User: The target is a bacterial MoaD/ThiS family protein: MKVNFYATYRPIVGGKTIDFDVDHGLTVHQLVEAIIARFPAMRREMLDEHGQIYSHVHIFVNGRDACYLDHGMETVIQAEDTLNIFPPVGGG

The starting design is a 71-residue minibinder: SVEFERVLARIARVYKFAERKGNPDLMDDAVDIRERFLESSSEGLSEKGLQKVYRAFNQILDAFEHDERNQ

Co-folded model of the target and the binder:
């Protein structure tokens, strides 16, 4: 599974495209947990204090923003899907 | 549509800013944002669905333009 990171996320993960080795379907939330497991600094970028993904973080699954899908962050993704993760408006 | 063209124009401005700064990573980001926008807006969406796409990309571009002002 390929995950593309944009702007201020790039230096945190050390690149544009990061491959995650997933052999089965994950929810979007489970993928975010895998990202954080590999890149701990992404936790404060993506999750609030209750472990919920911020609504202003945009995660696209094959061109569809997950937060606008019926199952939201519980949308199941497959190993062949491509994700694009965009940071919110940040302070300077 | 007017909203569609406005989003494209914003993406083009982000690209030109990145080019002016000599920032190839941000240039690549702008190219990829354009491709994702074209893909998202062509998915046979209802008008309500298309407005959600525009909102999402405007928010994404707000972040890039904010970074532009702070560089």
């Amino acid at each position: 599974m390929k995950v593309n990171f944009y702007a201020t996320y790039r230096p945190i993960v050390g690149g544009k495209t990061i491959d995650f080795d997933v052999d089965h379907g994950l929810t979007v939330h489970q993928l975010v947990e895998a990202i954080i497991a590999r890149f701990p600094a992404m936790r404060r970028e993506m999750l609030d204090e209750h472990g919920q993904i911020y609504s202003h973080v945009h995660i696209f699954v094959n061109g569809r923003d997950a937060c606008y899908l019926d199952h939201g962050m519980e949308t199941v993704i497959q190993a062949e899907d491509t994700l694009n993760i965009f940071p919110p408006v940040g302070g300077g | 549509s007017v909203e569609f063209e406005r989003v494209l124009a914003r993406i083009a401005r982000v690209y030109k800013f990145a080019e002016r700064k000599g920032n190839p990573d941000l240039m690549d980001d702008a190219v990829d944002i354009r491709e994702r926008f074209l893909e998202s807006s062509s998915e046979g969406l209802s008008e309500k669905g298309l407005q959600k796409v525009y909102r999402a990309f405007n928010q994404i571009l707000d972040a890039f333009e904010h970074d532009e002002r702070n560089q």

Where do they meet?

Model: Binder helices 2 and 3 cover target Y6, H58, F60 and F86, while binder D25, D29 and D32 form salt bridges with the basic patch of target R10 and K16. All structures and mutation effects here are computed, not measured.

User: Does binding get worse or better with E19K/E39Q?

Model: Worse, by prediction. Binder E19, in helix 1, has no stable target contact, and E39, in helix 2, only grazes target N62 and G63. The variant cannot be placed reliably, so its contacts are unknown.

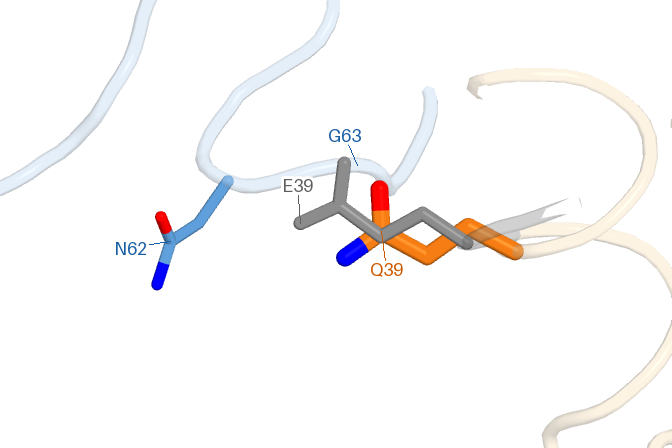
E39Q near target N62 and G63, with the old side chain gray, the new one orange and target residues blue. These views use one predicted model apiece and draw its polar contacts as dashes; only those that persist from model to model count as bonds in the text.

User: Briefly: E39Q alone and binding?

Model: It is predicted to impair it, so the start remains the best design so far. Again no dependable pose emerges. E39Q suffices for a setback in this background, though the glutamate's faint contacts don't explain why.

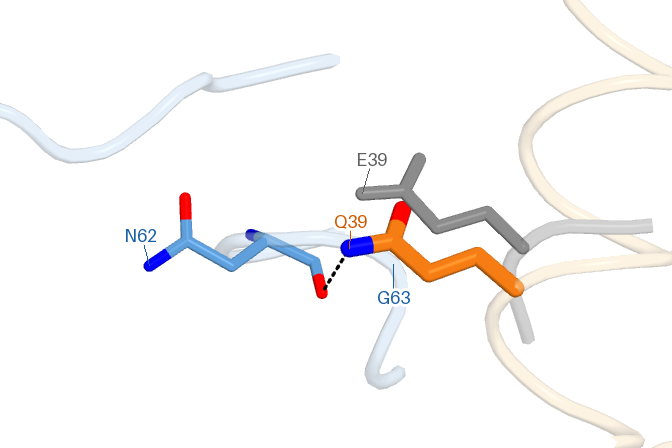
E39Q beside target N62 and G63.

User: Is binding diminished with F17L/I33A?

Model: No; it is predicted to be greatly enhanced, and both mutations carry forward. Binder position 17, in helix 1, has no lasting target contact either way. In helix 2, I33 presses against target Y6 and F86, which A33 only brushes. Binder F64 now reaches target F86, and binder D67 meets target T8. The smaller alanine may let helix 3 settle closer, but this step doesn't separate the two mutations.

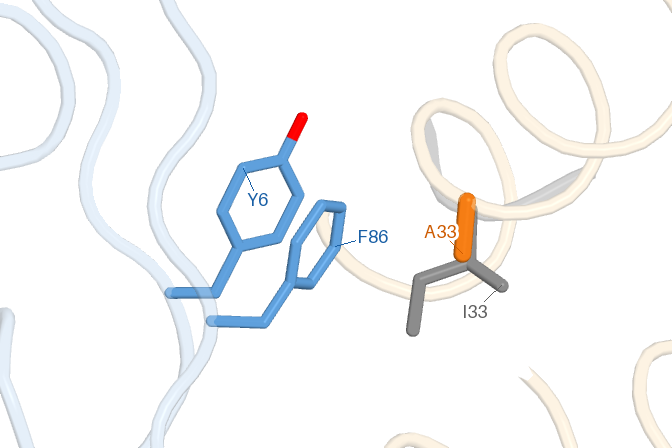
I33A beside target Y6 and F86.

User: What does S40N/L45I do to the strength of the complex?

Model: It weakens the modelled complex sharply. Binder S40, in helix 2, hydrogen-bonds to the target's G63 backbone. Asparagine keeps that bond, adds one to the target's D65 backbone and touches its F60. Binder loop position 45 makes no steady contact before or after. However, binder Q59 and A63 lose their packing against target H58 and P88, so the added contacts may come at helix 3's expense.

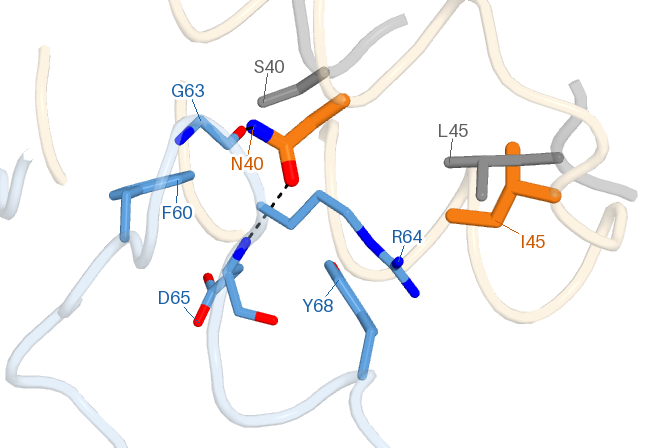
S40N/L45I with target F60, G63, R64, D65 and Y68.

User: Is binding worse or better with Q59R/F64I?

Model: Much worse, the prediction says. In binder helix 3, Q59 hydrogen-bonds to target H58, and F64 rests against target Y6, A7 and F86. The variant has no trustworthy pose. Losing either the amide's bond or the ring's broad surface could be responsible.

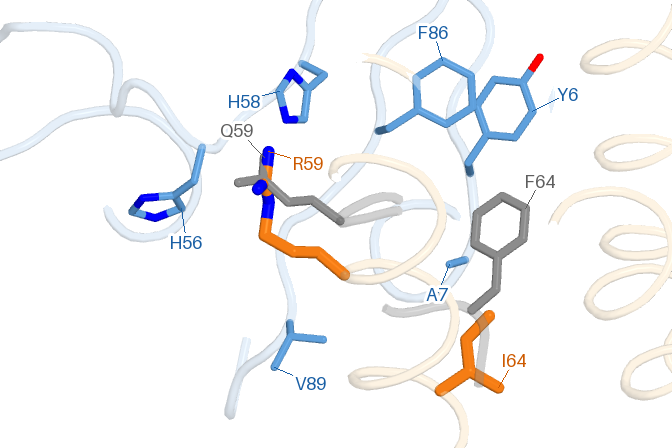
Q59R/F64I laid onto the earlier design's pose, with target Y6, A7, H56, H58, F86 and V89.

User: Briefly: R36V and binding?

Model: It improves predicted binding, giving the new best design so far. In binder helix 2, R36 contacts only target N84, whereas valine also meets F60 and F86. A compact nonpolar side chain probably suits those rings better than a long charged one. Binder S40 trades its bond to target G63 for contact with F60, and binder Q59 loses its packing against target H58.

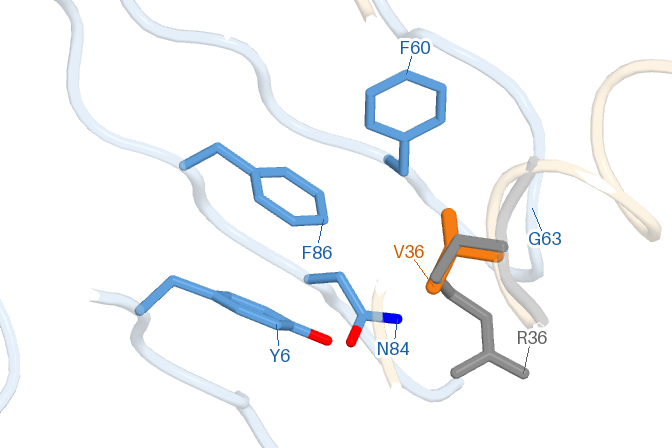
R36V among target Y6, F60, G63, N84 and F86.

User: Is binding diminished with D25E/F64M?

Model: Yes, in the prediction. At binder position 25, in helix 2, the longer glutamate keeps the backbone hydrogen bond and packing with target R10 but loses the salt bridge. Binder M64 retains target F86 while giving up Y6 and A7, and binder S40 leaves target F60. Preserving charge or hydrophobicity seems insufficient when shape changes, though either mutation could carry the cost.

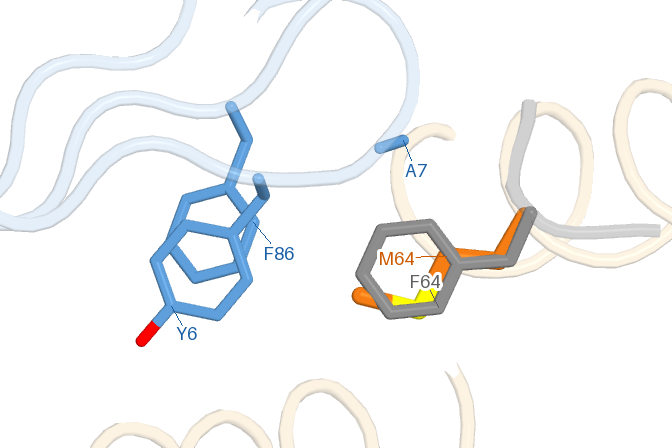
F64M beside target Y6, A7 and F86.

User: What does F57Q/D62L do to the strength of the complex?

Model: It is expected to weaken it greatly. In binder helix 3, F57 lies against target F60, while D62 hardly reaches target V89. The variant's placement is too uncertain to read. Swapping an aromatic contact for a polar amide is the likelier cause, but it isn't isolated.

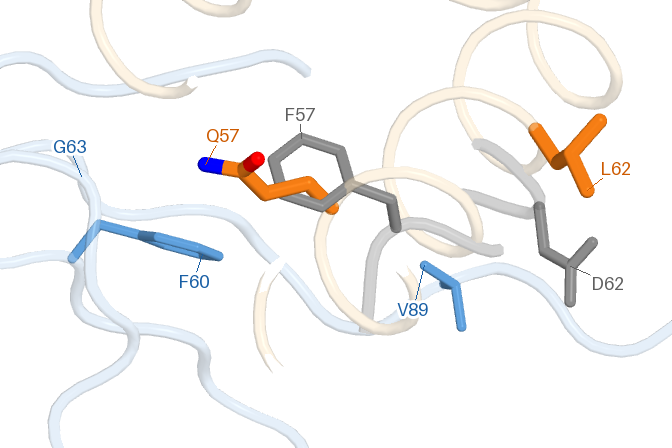
F57Q/D62L with target F60, G63 and V89.

User: Does binding get worse or better with D32G/D67I?

Model: Most likely neither, as computed, so they aren't kept. In binder helix 2, G32 loses the aspartate's salt bridge to target K16 and most of its contact with Y6. In helix 3, I67 touches target A7 as well as T8. Binder D25 loses its backbone bond to target R10, but binder D28 picks up salt bridges to R10 and K16, perhaps compensating.

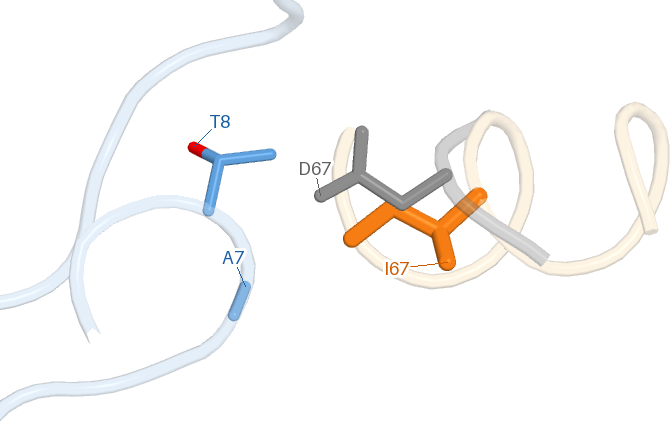
D67I beside target A7 and T8.

User: Briefly: L45R/F64I and binding?

Model: They impair predicted binding. In the best design so far, binder L45 leans on target Y68. Arginine instead lies against target R64, bringing two positive charges together. Binder I64 holds none of the phenylalanine's contacts. Repulsion and lost ring packing are both plausible causes.

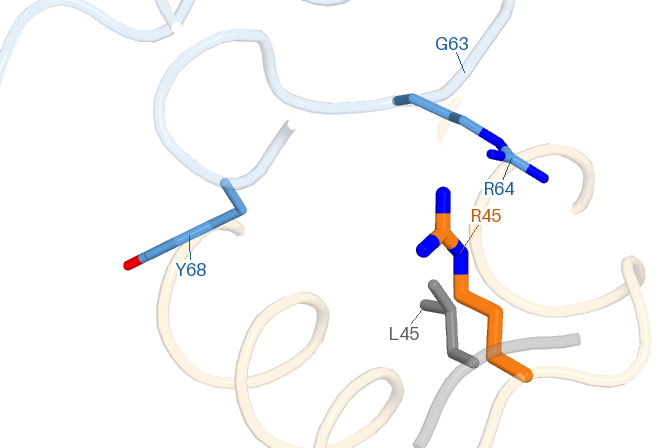
L45R near target G63, R64 and Y68.

User: Is binding diminished with E43Q/E68L?

Model: No; modelled binding is enhanced, and both mutations are kept. Binder loop residue E43 only skims target R64, whereas glutamine nestles against it and hydrogen-bonds to both R64 and the target's N62 backbone. Binder position 68, in helix 3, has no steady contact either way, and binder L26 gains contact with target A7. The closer loop fit may help, but neither mutation can take sole credit.

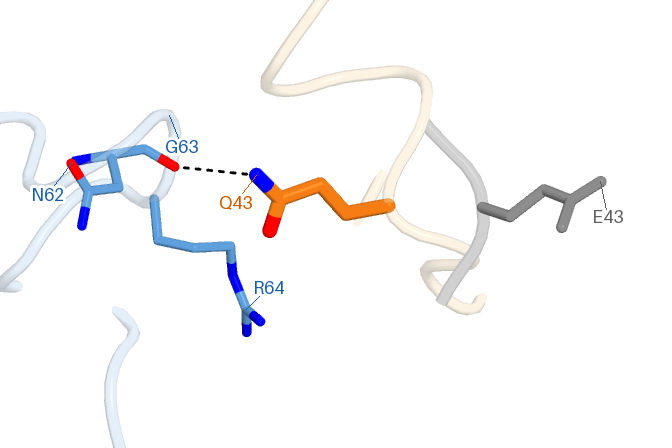
E43Q beside target N62, G63 and R64.

User: What does E39Q do to the strength of this complex?

Model: Nothing notable is predicted, so E39 stays. The glutamate now rests on target G63. Glutamine adds packing and a backbone bond with target N62, while binder Q43 loses its bond to target R64, possibly an even trade. The same mutation hurts the starting design, so its effect depends on the surrounding sequence.

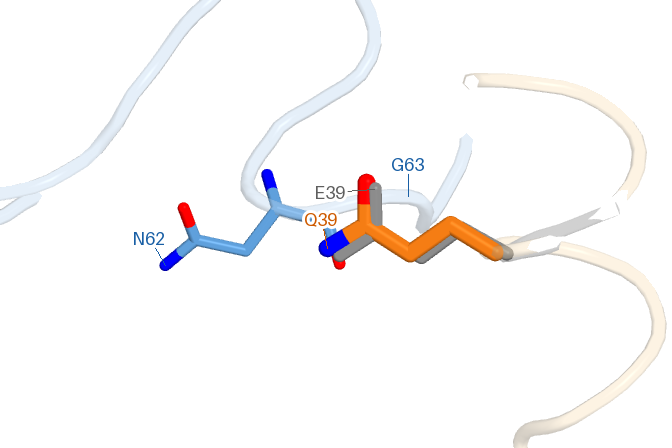
E39Q with target N62 and G63.

User: Is binding worse or better with E39L/K52Y?

Model: Neither, by prediction, and they are set aside. Binder L39 touches target N62 as well as G63. In helix 3, binder Y52 keeps the lysine's contact with target Y68 and adds packing and a hydrogen bond with target D65. These extra contacts bring no evident benefit.

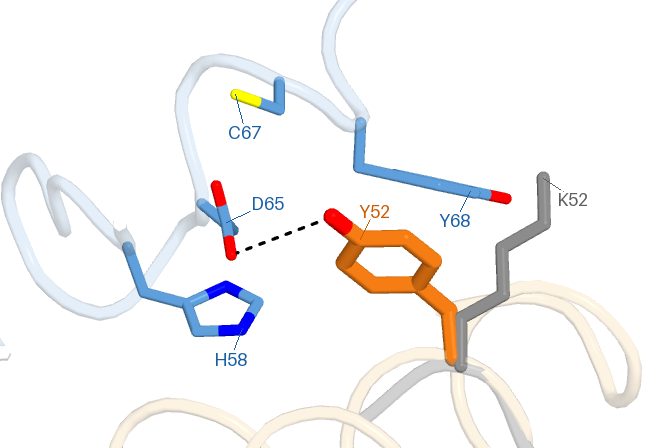
K52Y among target H58, D65, C67 and Y68.

User: Briefly: D29Q/Q59R and binding?

Model: They severely impair computed binding. In helix 2, binder Q29 keeps the aspartate's packing and its bond to the target's A7 backbone, but a neutral amide cannot form the salt bridges to target R10 and K16. Binder D25 and L26 also lose contacts nearby, and binder R59 bonds to target H56 instead of H58. The lost charge pairing is a reasonable suspect, though Q59R may contribute.

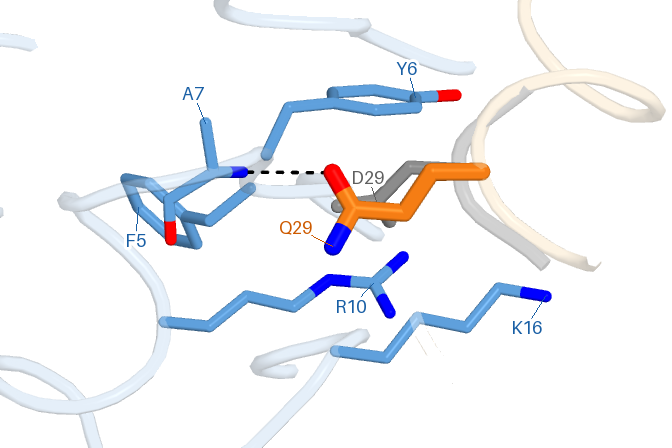
D29Q with target F5, Y6, A7, R10 and K16.

User: Is binding diminished with D29E/Q43L?

Model: Yes, predicted binding falls steeply. Binder E29 still pairs with target R10 but no longer with K16, which binder D28 takes up. Binder D25 loses its hold on target R10 altogether. Binder L43 touches target G63 and R64 without the glutamine's hydrogen bonds. The longer acid may upset the charged network, although the mutations aren't separated here.

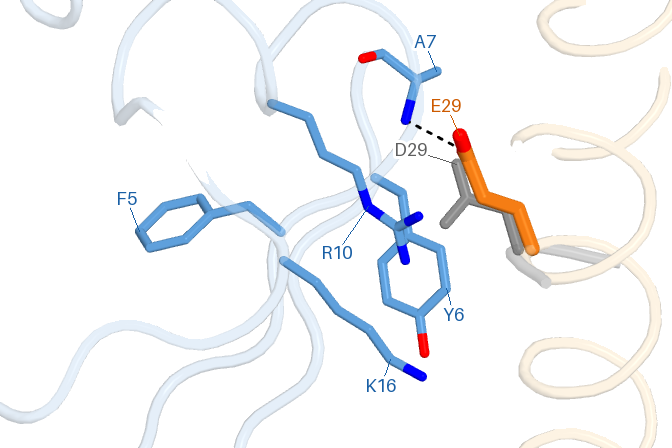
D29E with target F5, Y6, A7, R10 and K16.

User: What does Q43L/H66Y do to the strength of the complex?

Model: Nothing notable in the prediction, so neither is adopted. Binder L43 again gives up hydrogen bonds while staying against target R64. In helix 3, binder Y66 extends the histidine's contact with target V89 to G90. Binder V36 and S40 lose contact with target F86 and F60, respectively. Unless H66Y compensates, the bonds from Q43 look dispensable, which points to D29E in the previous step.

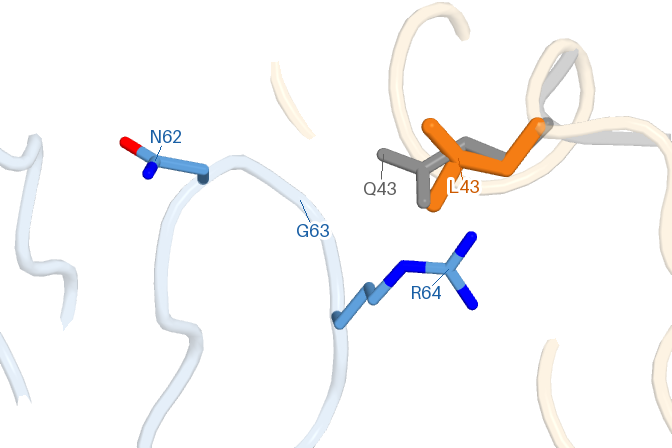
Q43L beside target N62, G63 and R64.

User: Which design is best overall?

Model: The one carrying F17L/I33A/R36V/E43Q/E68L, which has a confidently modelled interface and is predicted to bind far better than the start: SVEFERVLARIARVYKLAERKGNPDLMDDAVDAREVFLESSSQGLSEKGLQKVYRAFNQILDAFEHDLRNQ

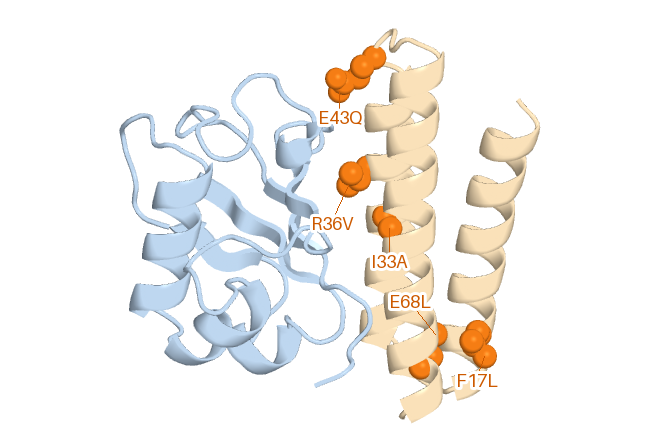
The final complex, with the target pale blue, the binder pale orange and side chains that differ from the start as orange spheres.

User: What does this target want from a binder?

Model: The predictions favor a nonpolar center over target Y6, F60 and F86, with phenylalanines at binder positions 57 and 64, isoleucine at 60 and a compact valine at 36. A small alanine at 33 is favored too, at least alongside L17. Beside this center, they favor short acids at binder 25 and 29, facing the basic patch of target R10 and K16. Glutamines at binder 43 and 59 suit target R64 and H58, though 43 appears more tolerant.

They disfavor variants that replace either of those phenylalanines, lengthen or neutralize binder D29, enlarge binder S40, or put a positive charge beside target R64. Each of those warnings rests on paired mutations. Extra contacts from binder positions 39, 52, 66 and 67 bring no clear predicted gain in the variants tried.